# Nanobody mutations against a Streptomyces nuclear transport factor 2 family protein

Target, a nuclear transport factor 2 family protein from Streptomyces: MTITADSVRTLERTRIQAMLANDVTCLRTLISPQCSYVHTTGRLDTGESYLASLGDGLFRYEDLSVSDQSVTLQAATAVVVYRLSARIVIDAEPVVSESRCTAVWAERHDSIQVIAFQATPVKP

Starting nanobody (both chains numbered sequentially): QLQLVESGGGLVQAGGSMRLSCAASGTLIIDVMGWHRQAPGKQRELVAKIFAGSAYYDDSVKGRFTISRDNTKNTVYLQMNSLKVEDTAVYYCAAIVLDGSPRRYWGQGTQVTVSS

Computed backbone of the complex, before any changes:
């Protein structure tokens, strides 16, 4: 399976929709268990622990809006950068954030998965 | 365990200003920090909270209070300007730690008294 700009844009849309739907089964196909996942608060998860947190209901996405997306291809990887506006519920407490995000997609054995993700908070 | 230590309360005249500080102990990543207050005979109510650099304010304090956070010190601040008698309350620092047990933590509170 070969990374293209169009396939990566489709995978990112699928990932965002799965986050909104709390569809952990879908997300597990898109995120490497060993992914380094850095949240906008600076908290570090692996792909495995991120998905466990979603599945256990530690937080839930209520709204996600992506803008200013760009895709850069390099060999068997793609670097996707975008702005994310999010509404999230943590322990029944609704919060909002604005972040600049980087997701790195890589060709795996028979799939394309996120191997690194980082969000940096920005002013709204 | 996470401990929250407030400072900065006291007596101030109406129209005055005051700054509250709350330092969190330990190395845990704290996802949400904020301030609540409880006036005599009333329930504790949210004043302000901050998540990933984004601040939220109760309508009663918008434009007068400013919350800020220094992540390098794990400290949250509440700058209170144009204070009114109705701002008199015990102010509590609050924290939410996503992977904590418990997940919600409270400070011991600091009294703010606004005299006319």

All structures and binding changes described here are computed predictions, not experimental observations.

## S to D at position 54

Problem: What does S to D at position 54, in CDR2, do to the starting design?

Solution: Predicted binding is reduced. Binder S54 rests against target V96, whereas D54 only grazes target V96, S97 and E98, and binder F51 loses target T40. An acid near target E98 may be repelled. The start remains the working design.

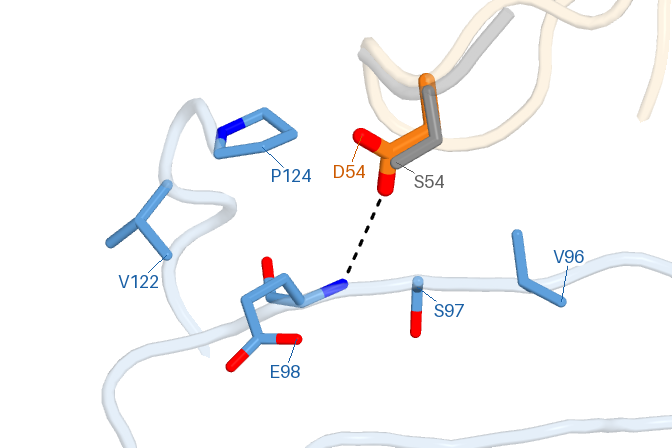
S to D at position 54, with the old side chain gray, the new one orange, and target residues including V96, S97 and E98 blue. In every panel, a dashed line is a polar contact in that particular model; the discussion ignores those that don't recur across predictions.

## K to A at position 49

Problem: How does K to A at position 49, in CDR2, fare?

Solution: It is predicted to strengthen binding. Binder K49 makes a salt bridge with target E93 and a hydrogen bond to the target P94 backbone; A49 makes neither. Some neighboring packing also goes, but binder H36 now hydrogen-bonds to target E93, and binder V32 and L46 meet target I90 and P94, respectively. These gains may outweigh the losses. This becomes the working design.

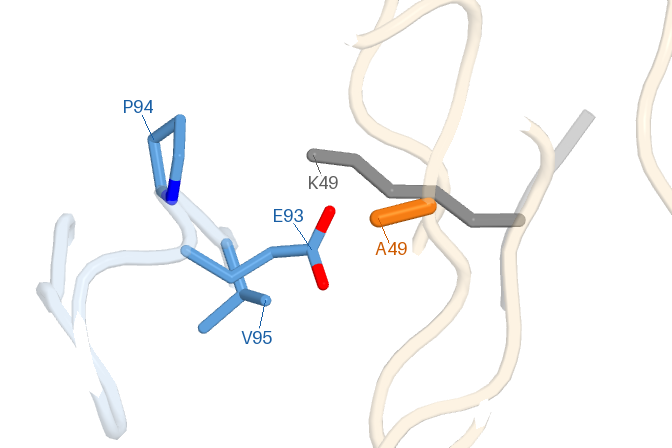
K to A at position 49, beside target E93, P94 and V95.

## A to Y at position 52, I to Y at position 96

Problem: What follows from A to Y at position 52 (CDR2) with I to Y at position 96 (CDR3)?

Solution: This design is a far poorer predicted binder. Binder A52 lies against target T40, and binder I96 against target I90, D91 and E93. Two rings may crowd these sites, but no reliable complex emerges to show it. Neither mutation is kept.

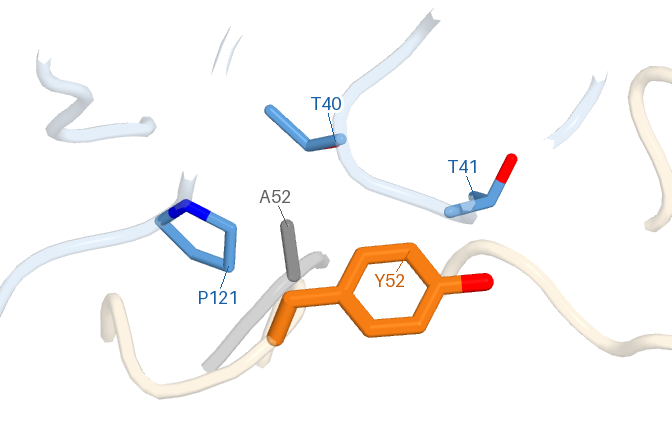
A to Y at position 52, near target T40, T41 and P121.

## A to I at position 55, I to R at position 96

Problem: What about A to I at position 55 (CDR2) with I to R at position 96 (CDR3)?

Solution: The pair is predicted to be very harmful and is dropped. Binder A55 only brushes target V96, while binder I96 covers target I90, a nonpolar contact that may not suit a charge. The new binding geometry is uncertain, and neither mutation can be singled out.

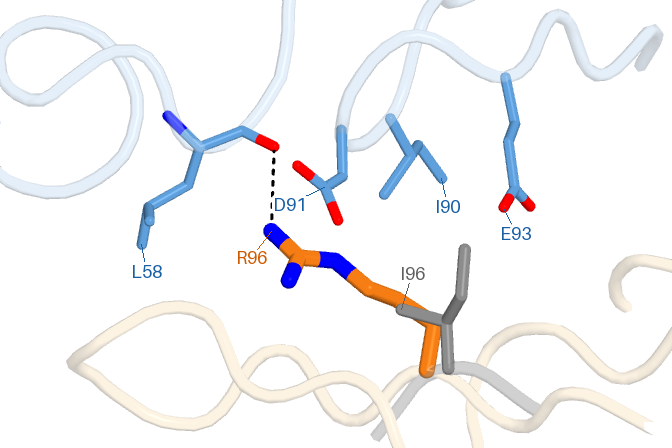
I to R at position 96, with target L58, I90, D91 and E93.

## D to W at position 31

Problem: How does D to W at position 31, in CDR1, affect the design?

Solution: Predicted binding is sharply reduced, so D31 stays. This binder acid forms a salt bridge with target R43, which a neutral ring cannot replace. That is a plausible cause, though the mutant cannot be placed reliably.

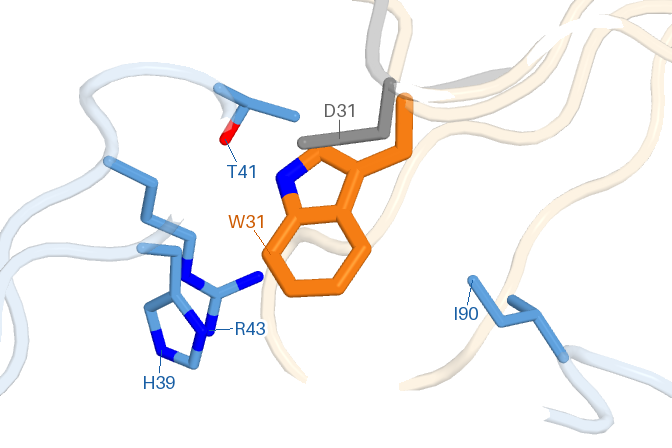
D to W at position 31, near target H39, T41 and R43.

## D to W at position 31, R to H at position 103

Problem: What if D to W at position 31 comes with R to H at position 103, in CDR3?

Solution: This too is predicted to weaken binding greatly. Binder W31 touches target H39, T41 and R43 but lacks the salt bridge, and binder F51 loses target T40 and T41. Binder H103 gives up the contact R103 has with target L58. Since W31 alone fares so badly, the effect of H103 is unclear. Both are discarded.

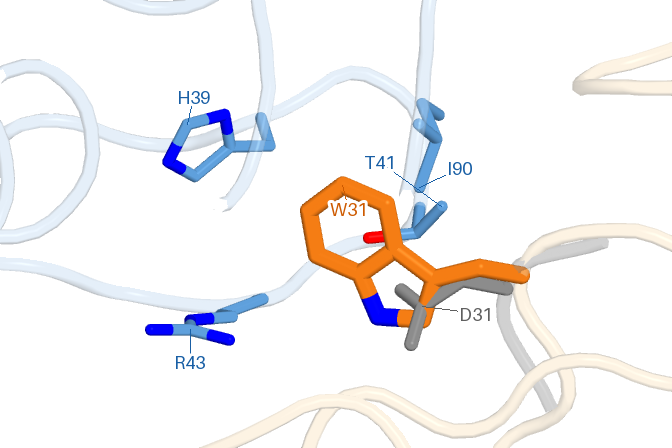
D to W at position 31, with target H39, T41, R43 and I90.

## L to Y at position 98

Problem: What is the effect of L to Y at position 98, in CDR3?

Solution: It is predicted to be harmful. Binder L98 nestles against target R43, L58 and I90. Y98 keeps these, reaches target F59 and adds hydrogen bonds to target S53 and, through its backbone, R43. The contacts do not explain the loss. L98 is retained.

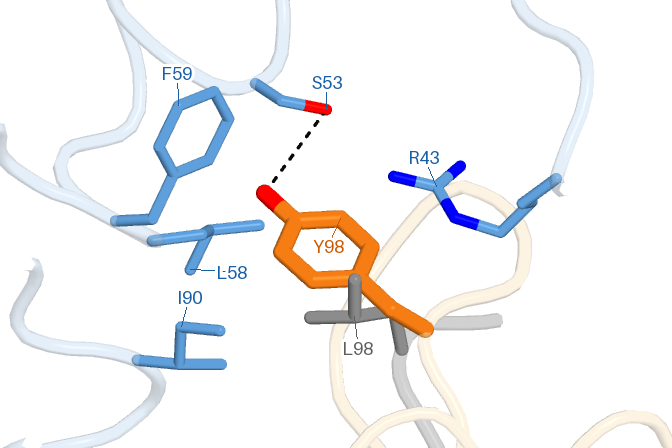
L to Y at position 98, among target R43, S53, L58, F59 and I90.

## L to Y at position 98, R to V at position 104

Problem: How does L to Y at position 98 fare alongside R to V at position 104, also in CDR3?

Solution: The result is a much poorer predicted binder, with no dependable structure, and is set aside. Binder R104 forms a salt bridge with target E93 and a hydrogen bond to the target D91 backbone. A V side chain can do neither, which may explain why the pair does worse than Y98 alone.

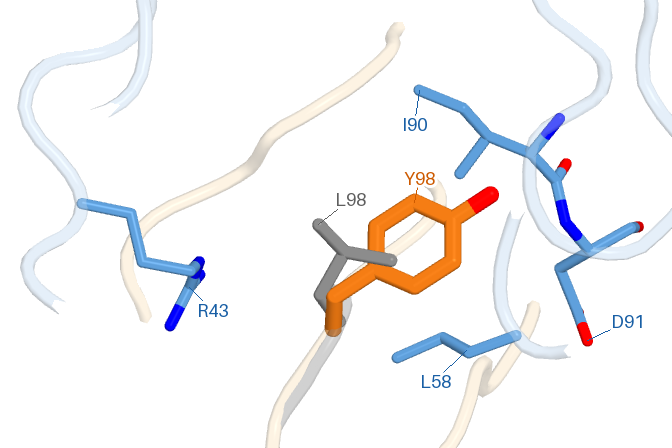
L to Y at position 98, overlaid on the earlier pose, with target R43, L58, I90 and D91.

## A to L at position 55

Problem: What happens with A to L at position 55, in CDR2?

Solution: Predicted binding is greatly reduced, and A55 stays. This binder residue hardly reaches target V96, and the mutant has no trustworthy placement, so contacts offer no explanation. A larger side chain might disturb the loop itself.

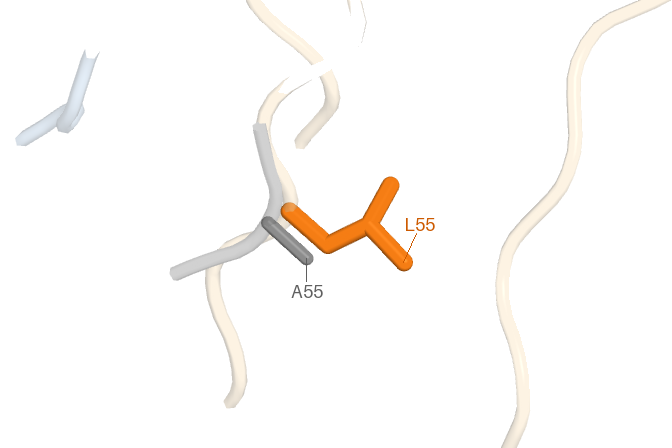
A to L at position 55, with no target residue close enough to show.

## D to L at position 31

Problem: What does D to L at position 31, in CDR1, do?

Solution: It is predicted to be very harmful and is not kept. The complex is uncertain, but L is much smaller than W and also fares badly, suggesting that the lost charge pairing with target R43 matters more than bulk.

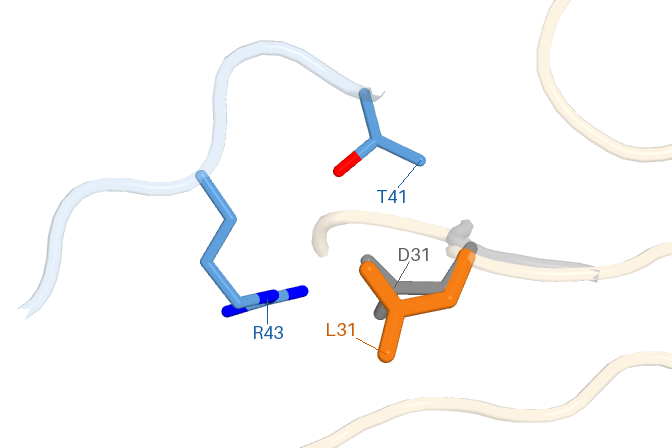
D to L at position 31, overlaid on the earlier pose, with target T41 and R43.

## D to K at position 99

Problem: How does the design respond to D to K at position 99, in CDR3?

Solution: The mutation is predicted to weaken binding. Binder D99 forms a salt bridge with target R43, whereas K99 pairs with target D45. A positive charge near target R43 may cost more than the new bridge returns. D99 remains.

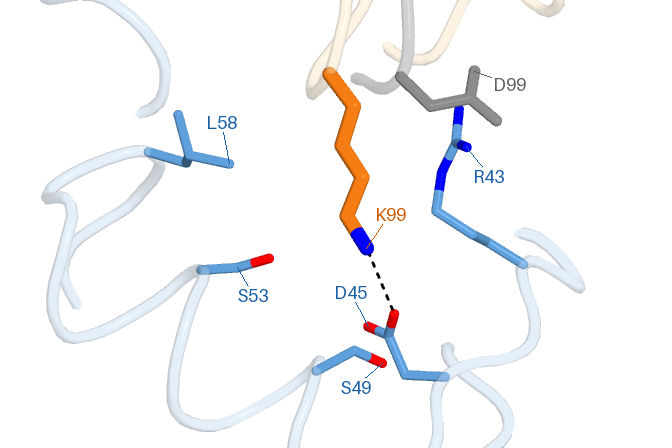
D to K at position 99, near target R43, D45 and S53.

## F to Y at position 51, P to L at position 102

Problem: What comes of F to Y at position 51 (CDR2) with P to L at position 102 (CDR3)?

Solution: Predicted binding is improved. Binder Y51 keeps the ring's contacts with target T40, T41, I90, V95 and S97 and adds I88. Binder L102 reaches target L58 and D91, where P102 has no lasting contact. Binder V32 and I96 lose some packing, but wider coverage elsewhere may compensate. Neither mutation can be credited alone, and both enter the working design.

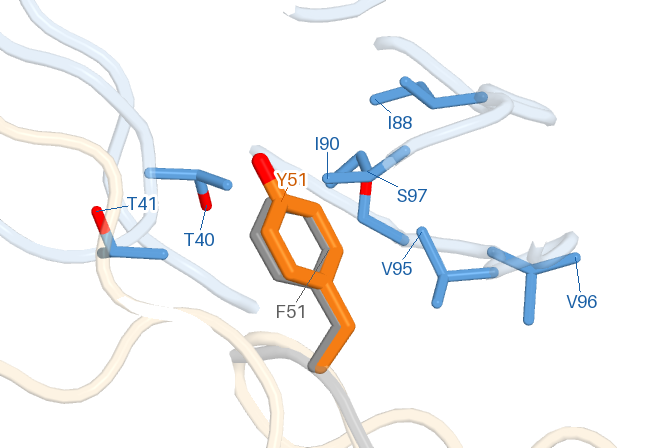
F to Y at position 51, with target T40, T41, I88, I90 and V95.

## A to R at position 49

Problem: How does A to R at position 49, in CDR2, compare?

Solution: It is predicted to be helpful and joins the working design. Binder A49 only skims target E93 and V95; R49 lies against both and hydrogen-bonds to the target backbone at I90 and E93, although binder R104 loses its bridge to target E93. Since K ranks below A here, the forked hydrogen-bonding tip of R probably matters more than charge alone.

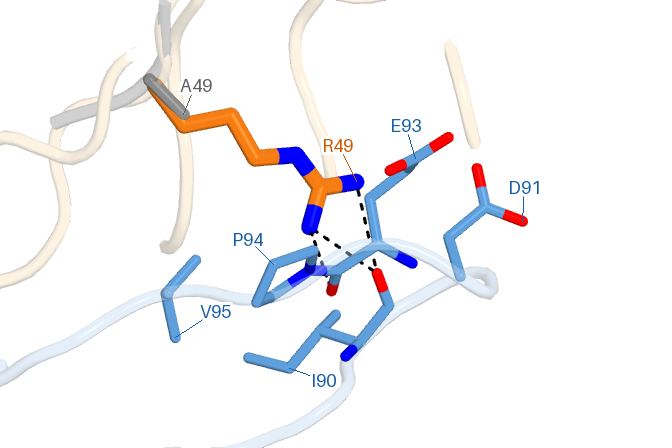
A to R at position 49, beside target I90, E93 and V95.

## S to R at position 54, G to I at position 100

Problem: What results from S to R at position 54 (CDR2) with G to I at position 100 (CDR3)?

Solution: Together they are predicted to weaken binding severely and are dropped. Binder R54 extends beyond target V96 to S97, E98 and P124, while binder I100, like G100, only grazes target L58. Binder I29 loses its backbone hydrogen bond to target R43. The loop may need a flexible G, but the two effects cannot be separated.

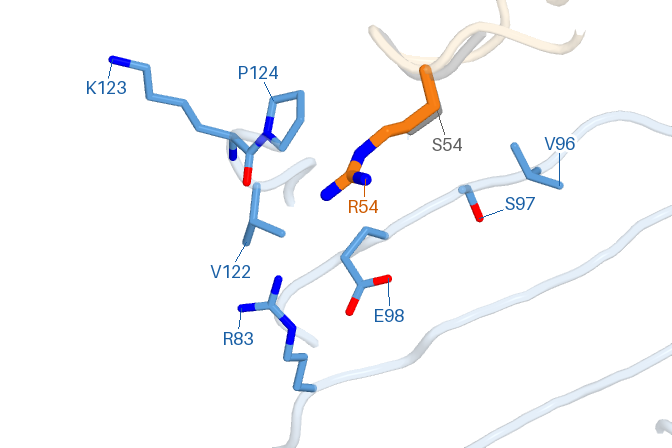
S to R at position 54, near target V96, S97, E98 and P124.

## A to M at position 52

Problem: What does A to M at position 52, in CDR2, change?

Solution: Predicted binding is much reduced. Binder M52 keeps target T40 and T41 and adds P121, but binder Y51 loses packing with target T40 and I88, despite a new hydrogen bond to T40. Binder I29 also loses packing with target R43. Extra bulk may shift the neighboring ring. A52 stays.

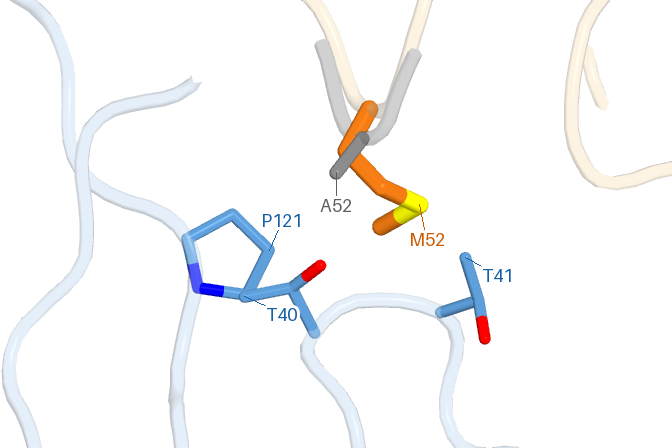
A to M at position 52, beside target T40, T41 and P121.

## R to K at position 104

Problem: How does R to K at position 104, in CDR3, fare?

Solution: It is predicted to be harmless, with no clear gain. Either residue forms a salt bridge with target D91, so a positive charge appears sufficient. The working design keeps R104.

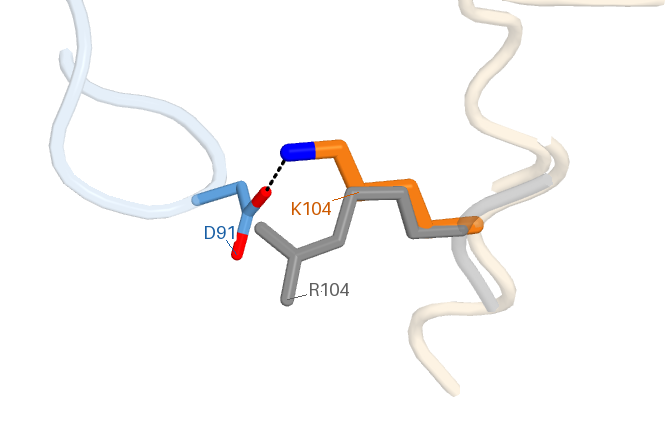
R to K at position 104, with target D91.

## D to S at position 99

Problem: What is the effect of D to S at position 99, in CDR3?

Solution: Predicted binding is essentially unchanged. In this working design binder D99 only brushes target R43, and S99 has no persistent contact. The acid seems dispensable here, even though reversing its charge is unfavorable in an earlier design. The mutation is not adopted.

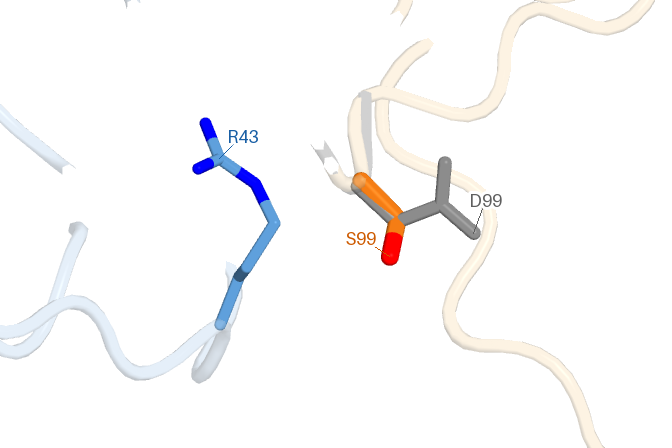
D to S at position 99, near target R43.

## Y to E at position 51

Problem: What happens with Y to E at position 51, in CDR2?

Solution: This design is a poorer predicted binder. Binder E51 hydrogen-bonds to target T40 and still touches V95, but gives up the ring's packing with target T41, I88, I90 and S97. An acid probably suits this largely nonpolar patch less well. Y51 stays.

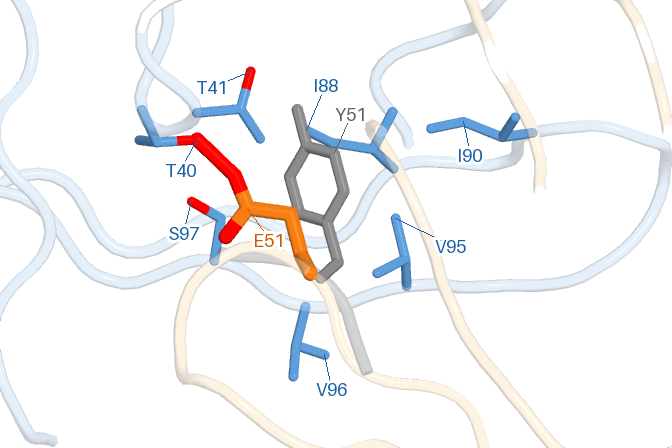
Y to E at position 51, with target T40, I88, I90 and V95.

## What the target wants from a binder

The best design carries K to R at position 49, F to Y at position 51 and P to L at position 102. It is a far better predicted binder than the start, with a confidently modelled interface.

Final sequence: QLQLVESGGGLVQAGGSMRLSCAASGTLIIDVMGWHRQAPGKQRELVARIYAGSAYYDDSVKGRFTISRDNTKNTVYLQMNSLKVEDTAVYYCAAIVLDGSLRRYWGQGTQVTVSS

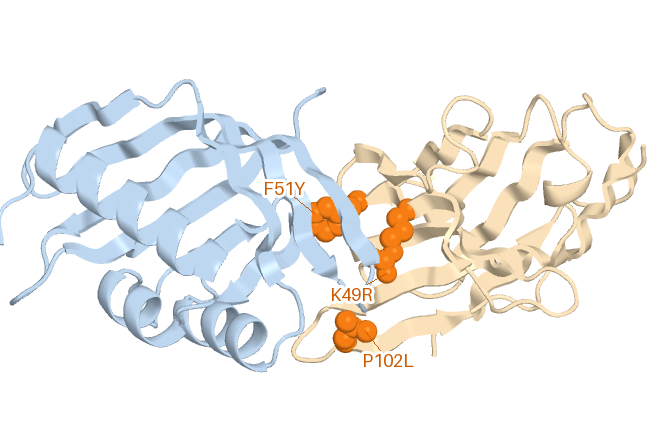
The whole final complex, with the target pale blue, the binder pale orange and side chains that differ from the start as orange spheres.

The predictions favor an aromatic ring at binder position 51, spanning the target's T40 and T41 loop and strand residues I88, I90 and V95. They favor R at binder position 49 to reach the target backbone, D at 31 to pair with target R43, and R or K at 104 to pair with target D91. Aliphatic binder residues I96, L98 and L102 cover target I90 and D91, though only L98 is tested alone.

They disfavor larger side chains at binder positions 52 and 55, Y at 98, hydrophobic replacements at 31, acids at 51 and 54, and K at 99. Extra contacts alone are a poor guide, since several larger residues touch more of the target in designs whose predicted binding is weaker.